Mutations in a minibinder against FdhE

The target was the formate dehydrogenase accessory protein FdhE from Acidobacteriota.

Target sequence: MHGRGSAWPQALTGYNQRVTDQPQPEPQVQRPSRLEPREVAELKQLRIDQPELSSAVDMQLALIDMQRRVQSRVPLPWMQTDADWLRTQLAAGRPVVRFVDIPLDWTDFRLILRQTADILQRHDALDPADHDKILALTREGHALEPVVAQWYAATSGVDGPDSRVGTPADAPRDLDQVLVLALRPFLSRCAEVLTSRMDLSQWNRGRCPFCGWEPDLAVITPSAERRLICGRCAAQWPYPPLTCPFCANDDRARITSFATRDGRYRVYACDVCRRYLKAYDGRHAPRPVMMSVDLVATLPLDAAAMQRGYVG

Starting minibinder: MPKFNRFKVKLIARFFGIKELKKLLNDDDDDDFDDDDDDDDDDDDRRRRRRRRIKALLEIVLKKFPSWIKIK

Co-folded model of the target and the binder:
């Protein structure tokens, strides 16, 4: 029924309270132009600048609003933060966030999963049949907990990379995506706790050192280094700039790239495994990368890569 | 050959108003072929025709952004 959720006393005993961020409270009743989160302001500007993306922007605004509300109530995760333990896990190639570390309250998580599915269906991004299956899964006693646990184990790199192994034939086709979105506030909170304690120099993999998921975006820093952004927990880690994060191909002649005219975004496509990854080029960009904005802004690059026969 | 990311194609179809692309992903005839087969089968004409139609529909999306994308 309830997984091992984080309890308040456990959050006080061994974990860094300083990684819990609060919005800065200010008297705001007298400000007609309120300070929005930067990603909300950028999404609203994207909707104005690219009206063709307005439906995607509206869905993303709903998703990040829900995710921010969830993340604000995620308790401080109870997890191992010892630097030697973390180094040992990373040197062994093991992502450091285990399923038991995720501070899930199953009653609340069933609601969050329904909210996520409802947003996707409202924006026609989830088929009604898949929506029905997800809602049924959230109503059936303890049916959800083993499904999520097995899915996380299969997708965290311990048992292999294929998230579809062990998926029943009648499972929702988009279950992975719904779970990724619903879990992101919890996993992001876990990554926040761990980020200042991690020595990522021991991690040489294309998968996320925190949760084991694949990257969804890359960043080229102003100093020309590449960082990958996890598609599940949104954490970042360094990775060589011309090596495929999916199959480790480092033959530059077998990597195809193309860019937007303004130089802000690129695609790197691997001709060995046929996968592609979009990148934010911080050398030409007016702001830091914002995954929630930049994934929407680059949907046409997904179309361009897929039209050329690559898959994300 | 890897499969198209079904969720991304659905998002593009929805957000760019290409109902035919969404219908191709929901075609009952294509649901009977499990994409666990990693072998590229030249005799699988149904999968090849579906991929070509998806690519053609994605070109319609790209026409909405003609000056934005530049190939290097």
């Amino acid at each position: 029924m309830h997984g091992r959720g984080s309890a308040w006393p456990q959050a006080l005993t061994g974990y860094n309270q300083r990684v819990t961020d609060q919005p800065q409270p200010e008297p705001q009743v007298q400000r007609p132009s309120r300070l929005e989160p930067r990603e909300v302001a950028e999404l609203k500007q994207l909707r104005i600048d690219q009206p063709e993306l307005s439906s995607a922007v509206d869905m993303q605004l709903a998703l990040i609003d829900m995710q921010r509300r969830v993340q604000s109530r995620v308790p401080l995760p109870w997890m191992q933060t010892d630097a030697d333990w973390l180094r040992t896990q990373l040197a062994a190639g093991r992502p450091v966030v285990r399923f038991v570390d995720i501070p899930l309250d199953w009653t609340d998580f069933r609601l969050i999963l329904r909210q996520t599915a409802d947003i996707l269906q409202r924006h026609d991004a989830l088929d009604p049949a898949d929506h029905d299956k997800i809602l049924a899964l959230t109503r059936e006693g303890h049916a959800l907990e083993p499904v999520v646990a097995q899915w996380y184990a299969a997708t965290s790199g311990v048992d292999g990379p294929d998230s579809r192994v062990g998926t029943p034939a009648d499972a929702p086709r988009d279950l992975d995506q719904v779970l990724v979105l619903a879990l992101r506030p919890f996993l992001s909170r876990c990554a926040e706790v761990l980020t200042s304690r991690m020595d990522l120099s021991q991690w040489n993999r294309g998968r996320c050192p925190f949760c084991g998921w694949e990257p969804d975006l890359a960043v080229i820093t102003p100093s020309a280094e590449r960082r990958l952004i996890c598609g599940r927990c949104a954490a970042q880690w360094p990775y060589p700039p011309l090596t495929c994060p999916f199959c480790a191909n480092d033959d530059r002649a077998r990597i195809t790239s193309f860019a937007t005219r303004d130089g802000r975004y690129r695609v790197y496509a691997c001709d060995v495994c046929r996968r592609y990854l979009k990148a934010y080029d911080g050398r030409h960009a007016p702001r830091p990368v914002m995954m929630s904005v930049d994934l929407v802004a680059t949907l046409p690059l997904d179309a361009a890569a897929m039209q050329r026969g690559y898959v994300g | 050959m890897p499969k198209f990311n079904r969720f991304k194609v659905k998002l593009i179809a929805r957000f760019f108003g290409i109902k035919e692309l969404k219908k191709l992903l929901n075609d009952d005839d294509d649901d009977d072929f499990d994409d666990d087969d990693d072998d590229d089968d030249d005799d699988d004409d149904r999968r090849r025709r579906r991929r070509r139609r998806i690519k053609a529909l994605l070109e319609i999306v790209l026409k909405k952004f003609p000056s934005w994308i530049k190939i290097k």

All structures and changes in binding described here were predicted, not measured.

1. Mutating the binder's Leu25 to Tyr, Lys64 to Tyr and Phe65 to Trp weakened predicted binding. Phe65, in helix 3, had packed against the target's Glu52 and Pro300, while the other two only grazed the surface. The mutant could not be placed reliably, so its contacts offered no explanation.

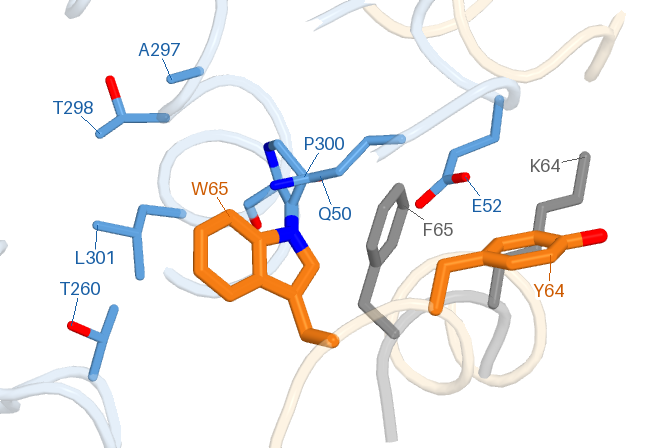
Phe65 to Trp and Lys64 to Tyr near Glu52 and Pro300, with old side chains gray, new ones orange and target residues blue. Here and below, any dashes link polar atoms that lie close in one sampled model; the description keeps to bonds found in a majority of the models.

2. With Lys8 to Arg and Phe65 to Thr, the mutant scored below the starting design in silico. Lys8, in helix 1, had formed a salt bridge with target Asp302 and a hydrogen bond with Tyr276. Arginine kept the charge, whereas threonine removed a ring from Pro300, but the uncertain pose left the cause open.

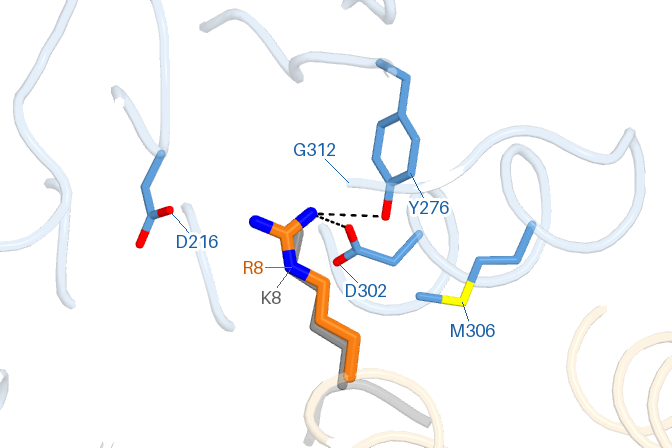
Lys8 to Arg beside target Tyr276 and Asp302.

3. Lys55 to Met and Leu62 to Val, both in helix 3, were predicted to strengthen binding and were carried forward. Methionine kept the contact with target Gln307 and added Gly309, while the smaller valine still covered Ala303, Ala304 and Gln307. Uncharged, modestly sized side chains may have suited this alanine-rich target helix.

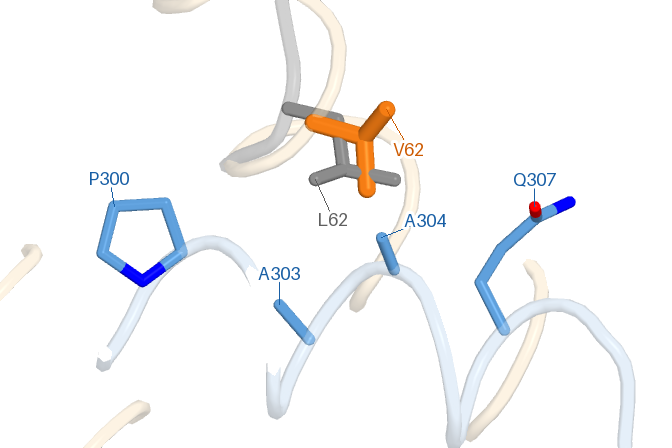
Leu62 to Val against target Ala303, Ala304 and Gln307.

4. The mutant with Leu58 to Trp and Trp68 to Leu greatly underperformed the best design so far in silico. Leu58 had rested on target Ala303, Met306 and Gln307, and Trp68 on Thr260, Pro300 and Leu301. No dependable pose emerged; the exchange may have crowded the first site, underfilled the second, or both.

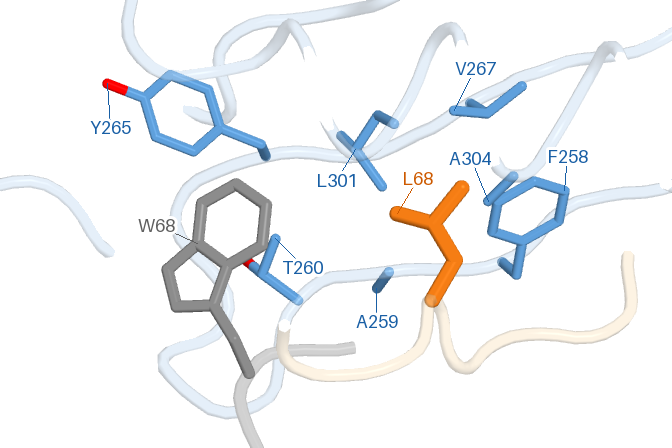
Trp68 to Leu, overlaid on the earlier pose, near target Thr260, Tyr265 and Leu301.

5. Predicted binding was stronger after Lys10 to Leu, Ser67 to Asp and Lys70 to Asp, and all three were retained. In helix 1, position 10 traded salt bridges with target Asp127 and Asp174 for packing on Ala125. Asp67 made a backbone hydrogen bond to target Arg261, and Asp70 packed against that arginine while keeping its backbone bond to Ala259. Negative charge near Arg261 plausibly helped, although no mutation was tested alone.

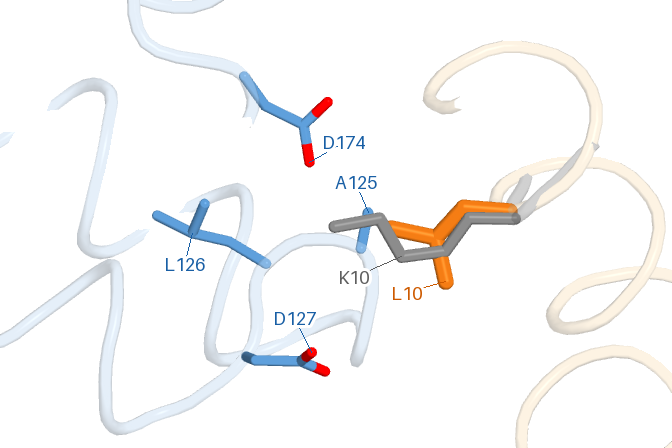
Lys10 to Leu near target Ala125, Asp127 and Asp174.

6. Phe4 to Tyr with Phe65 to Asn made the binder much less likely to bind, by the model. Phe4, in the N-terminal loop, had lain on target Met306 and Val311, and Phe65 on Glu52 and Pro300. Both mutations brought polar groups to largely nonpolar contacts, a possible cost that the unresolved pose could not confirm.

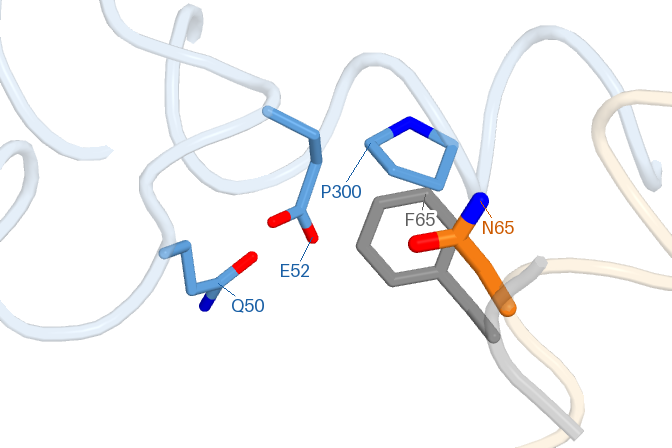
Phe65 to Asn near target Glu52 and Pro300.

7. The single mutation Phe15 to Thr, in helix 1, outperformed the best design so far in silico and was kept. The ring had contacted target Ser55, Ala56 and Met59; threonine sat against Leu53 and Ala56. The binder's Leu11 now reached target Leu299, and its Arg14 exchanged a salt bridge with Asp124 for a hydrogen bond to the Ser55 backbone. The smaller side chain apparently let the helix settle into a better fit.

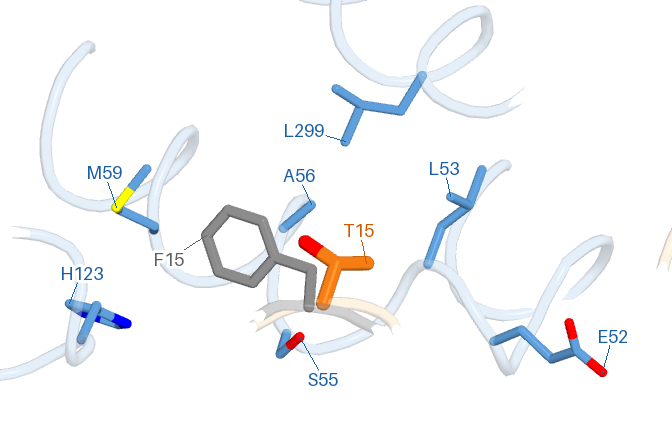
Phe15 to Thr among target Leu53, Ser55, Ala56 and Met59.

8. Phe7 to Tyr, Phe16 to Trp and Phe65 to Trp left predicted binding about the same and were not adopted. Tyr7 added target Met59 to its contacts with Leu120 and Gln177, and Trp16 extended from Leu53 to Leu299 and Pro300. Trp65, however, lost Pro300. Other aromatic rings seemed tolerable, without a net benefit.

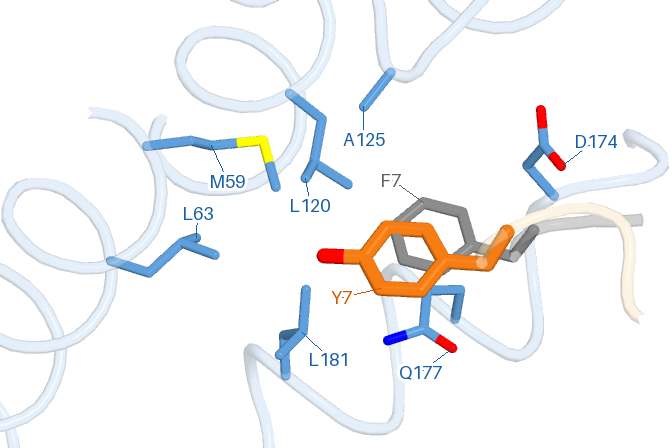
Phe7 to Tyr near target Met59, Leu120 and Gln177.

9. A mutant combining Leu11 to Val, Arg51 to Met and Leu58 to Pro scored far below the best design so far in silico. Val11 still touched target Leu299, but Met51 lost the arginine's hydrogen bond to the Gly309 backbone. Pro58 kept only Gln307, giving up Ala303 and Met306, and the binder's Phe4 and Val9 also left Met306. Proline lacks the amide hydrogen that a helix needs and may have distorted helix 3.

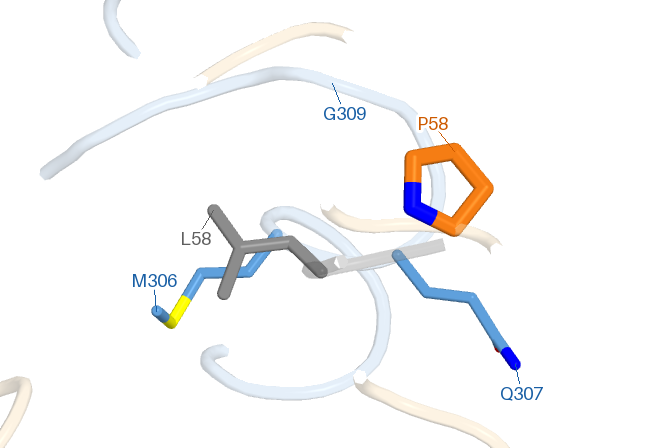
Leu58 to Pro near target Met306 and Gln307, with the old binder overlaid on the new pose.

10. Phe7 to Thr and Lys64 to Tyr were predicted to weaken binding sharply. Thr7 touched target Gln177 but no longer Leu120, and position 64 had no stable contact before or after. The binder shifted, losing packing on target Met306 and Ala303. Helix 1 may have needed a ring at position 7, although Tyr64 had also appeared in the unfavorable first mutant.

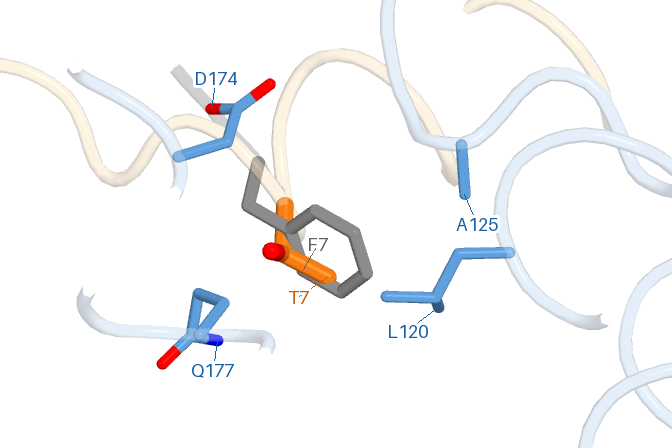
Phe7 to Thr near target Leu120 and Gln177.

11. Predicted binding was far weaker with Ile12 to Arg, Arg14 to Ser and Phe16 to Lys, all in helix 1. Ile12 had packed on target Asp302 and Ala303, Phe16 on Leu53, and Arg14 had hydrogen-bonded to the backbones of Ser55 and His123. The model found no convincing pose. Charges in place of nonpolar packing, and a serine too short for those bonds, were plausible causes.

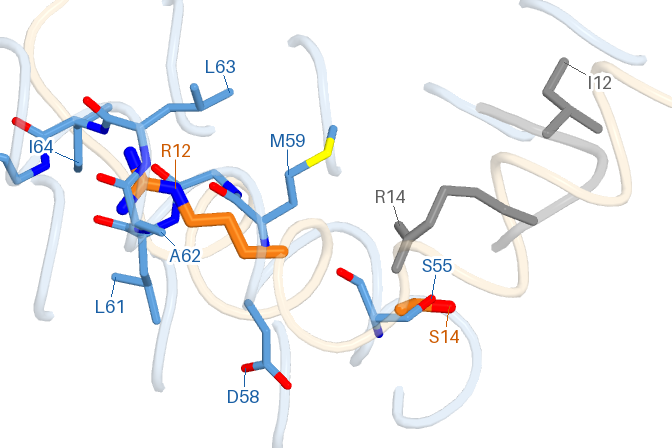
Arg14 to Ser and Ile12 to Arg, overlaid on the earlier pose, with target Ser55 and Met59 among the residues shown.

12. Glu59 to Lys, Asp67 to Glu and Lys72 to Asn scored level with the best design so far in silico and were set aside. Position 59 touched target Gln307 with either charge, Glu67 still bonded to Arg261 through the backbone, and the terminal residue remained marginal. The binder's Trp68 lost some contacts, including its backbone bond to Arg261, while Pro66 gained one to that arginine.

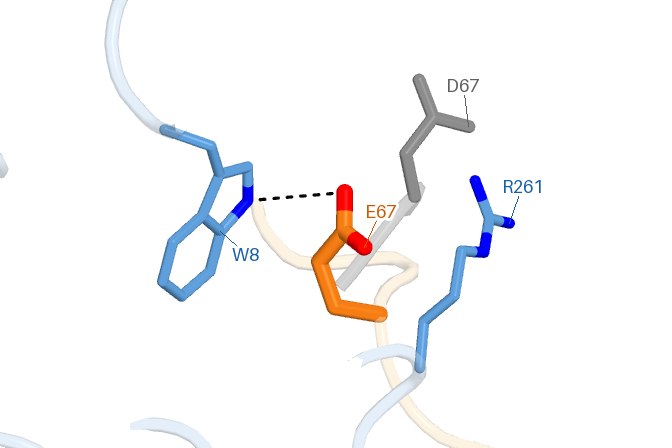
Asp67 to Glu with target Arg261 and Trp8.

13. With Thr15 to Leu and Trp68 to Tyr, the mutant underperformed by a wide margin in silico. Leu15 kept target Leu53 but lost Ala56. Tyr68 retained Thr260, Pro300 and the backbone bond to Arg261, but gave up Tyr265, Thr298 and Leu301, and hydrogen-bonded to the Ala297 backbone instead of Asp262. A single ring probably covered this site less fully than tryptophan had.

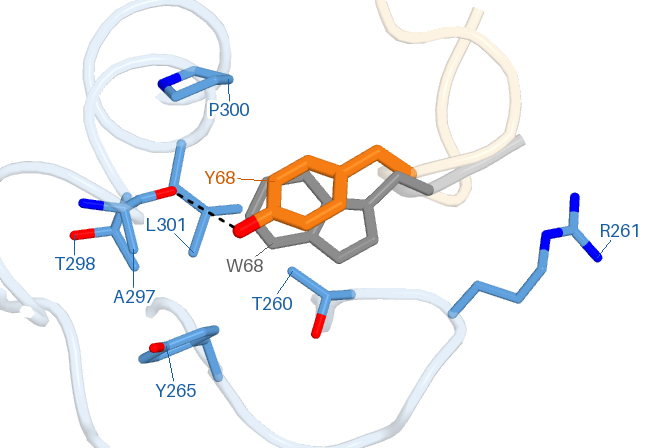
Trp68 to Tyr among target Thr260, Tyr265, Ala297, Pro300 and Leu301.

14. Pro66 to Lys and Ile71 to Leu made the binder more likely to bind, by the model, and both were carried forward. Near the end of helix 3, Lys66 formed a backbone hydrogen bond with target Arg261, which the proline had only brushed. In the tail, Leu71 kept target Arg308 and added Phe258. A less constrained backbone, better nonpolar packing, or both could have accounted for the gain.

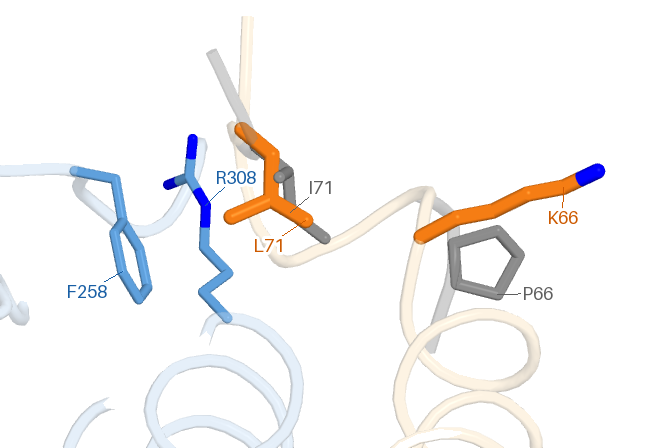
Ile71 to Leu and Pro66 to Lys, with target Phe258 and Arg308.

15. Lys3 to Val and Thr15 to Phe weakened predicted binding. Position 3 only skimmed target Val311 in either form. The restored ring returned to Ser55, Ala56 and Met59 at the expense of Leu53 and Leu299, while the binder's Pro2 and Phe4 lost Val311 and its Phe7 lost Leu120. As in mutant 7, the smaller residue seemed to seat helix 1 better.

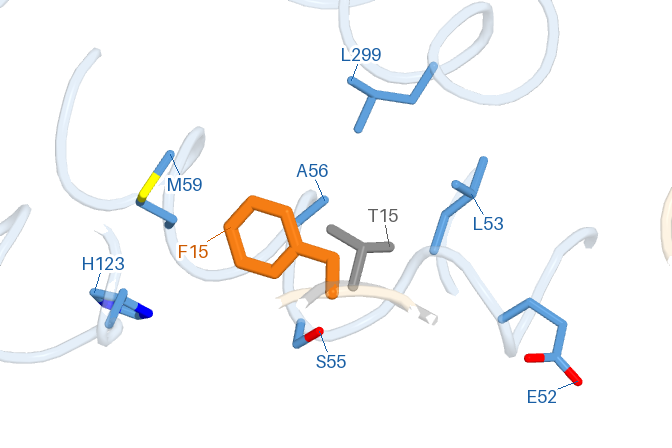
Thr15 to Phe among target Leu53, Ala56, Met59 and Leu299.

16. Lys22 to Arg and Leu57 to Ala made no appreciable difference to predicted binding and were not kept. Arg22, in helix 2, preserved the salt bridge with target Asp124, and neither residue at position 57 made lasting contact with the target.

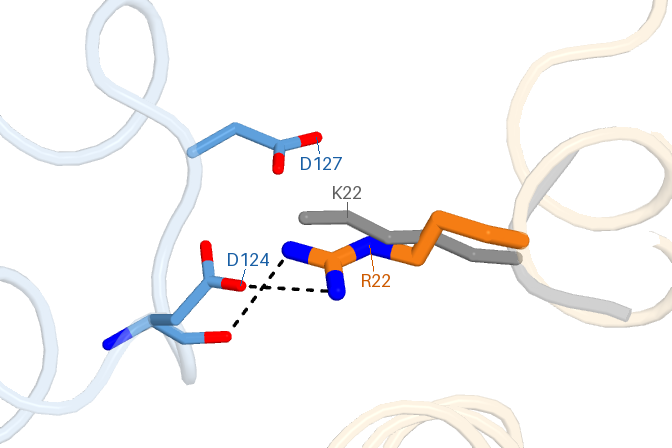
Lys22 to Arg near target Asp124 and Asp127.

The best design overall was mutant 14, which also carried the mutations of mutants 3, 5 and 7. It far outperformed the starting design in silico, and its interface was predicted with confidence.

Final minibinder: MPKFNRFKVLLIARTFGIKELKKLLNDDDDDDFDDDDDDDDDDDDRRRRRRRRIMALLEIVVKKFKDWIDLK

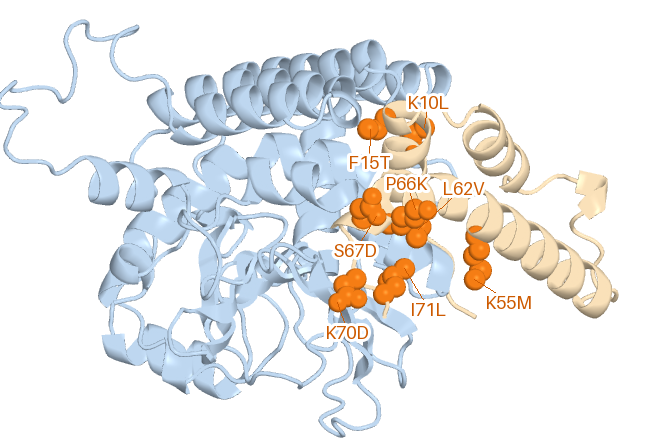
The final complex, with the target pale blue, the binder pale orange and side chains that differ from the start shown as orange spheres.

The predictions favored nonpolar coverage of the target from Leu299 to Gln307, supplied by the binder's Phe4, Val9, Leu11, Ile12, Leu58, Val61, Val62, Phe65 and Ile69. They favored tryptophan at position 68 against target Tyr265 and Leu301, an aromatic ring at 7 against Leu120, and one at 16 against Leu53. The only preference isolated by a single mutation was for small threonine over phenylalanine at 15; the rest were inferred from combined mutations and contacts.

Around this core, the favored binder had Leu10 on target Ala125, Met55 on Gln307 and Leu71 on Phe258. Its Lys8, Lys22 and Asp70 paired with target Asp302, Asp124 and Arg261, while Arg14 and positions 66 to 68 and 70 supplied hydrogen bonds involving the backbone. The predictions argued against bulk at 15, smaller residues at 7 or 68, small polar residues at 65, positive charges at 12 and 16, and proline or tryptophan at 58.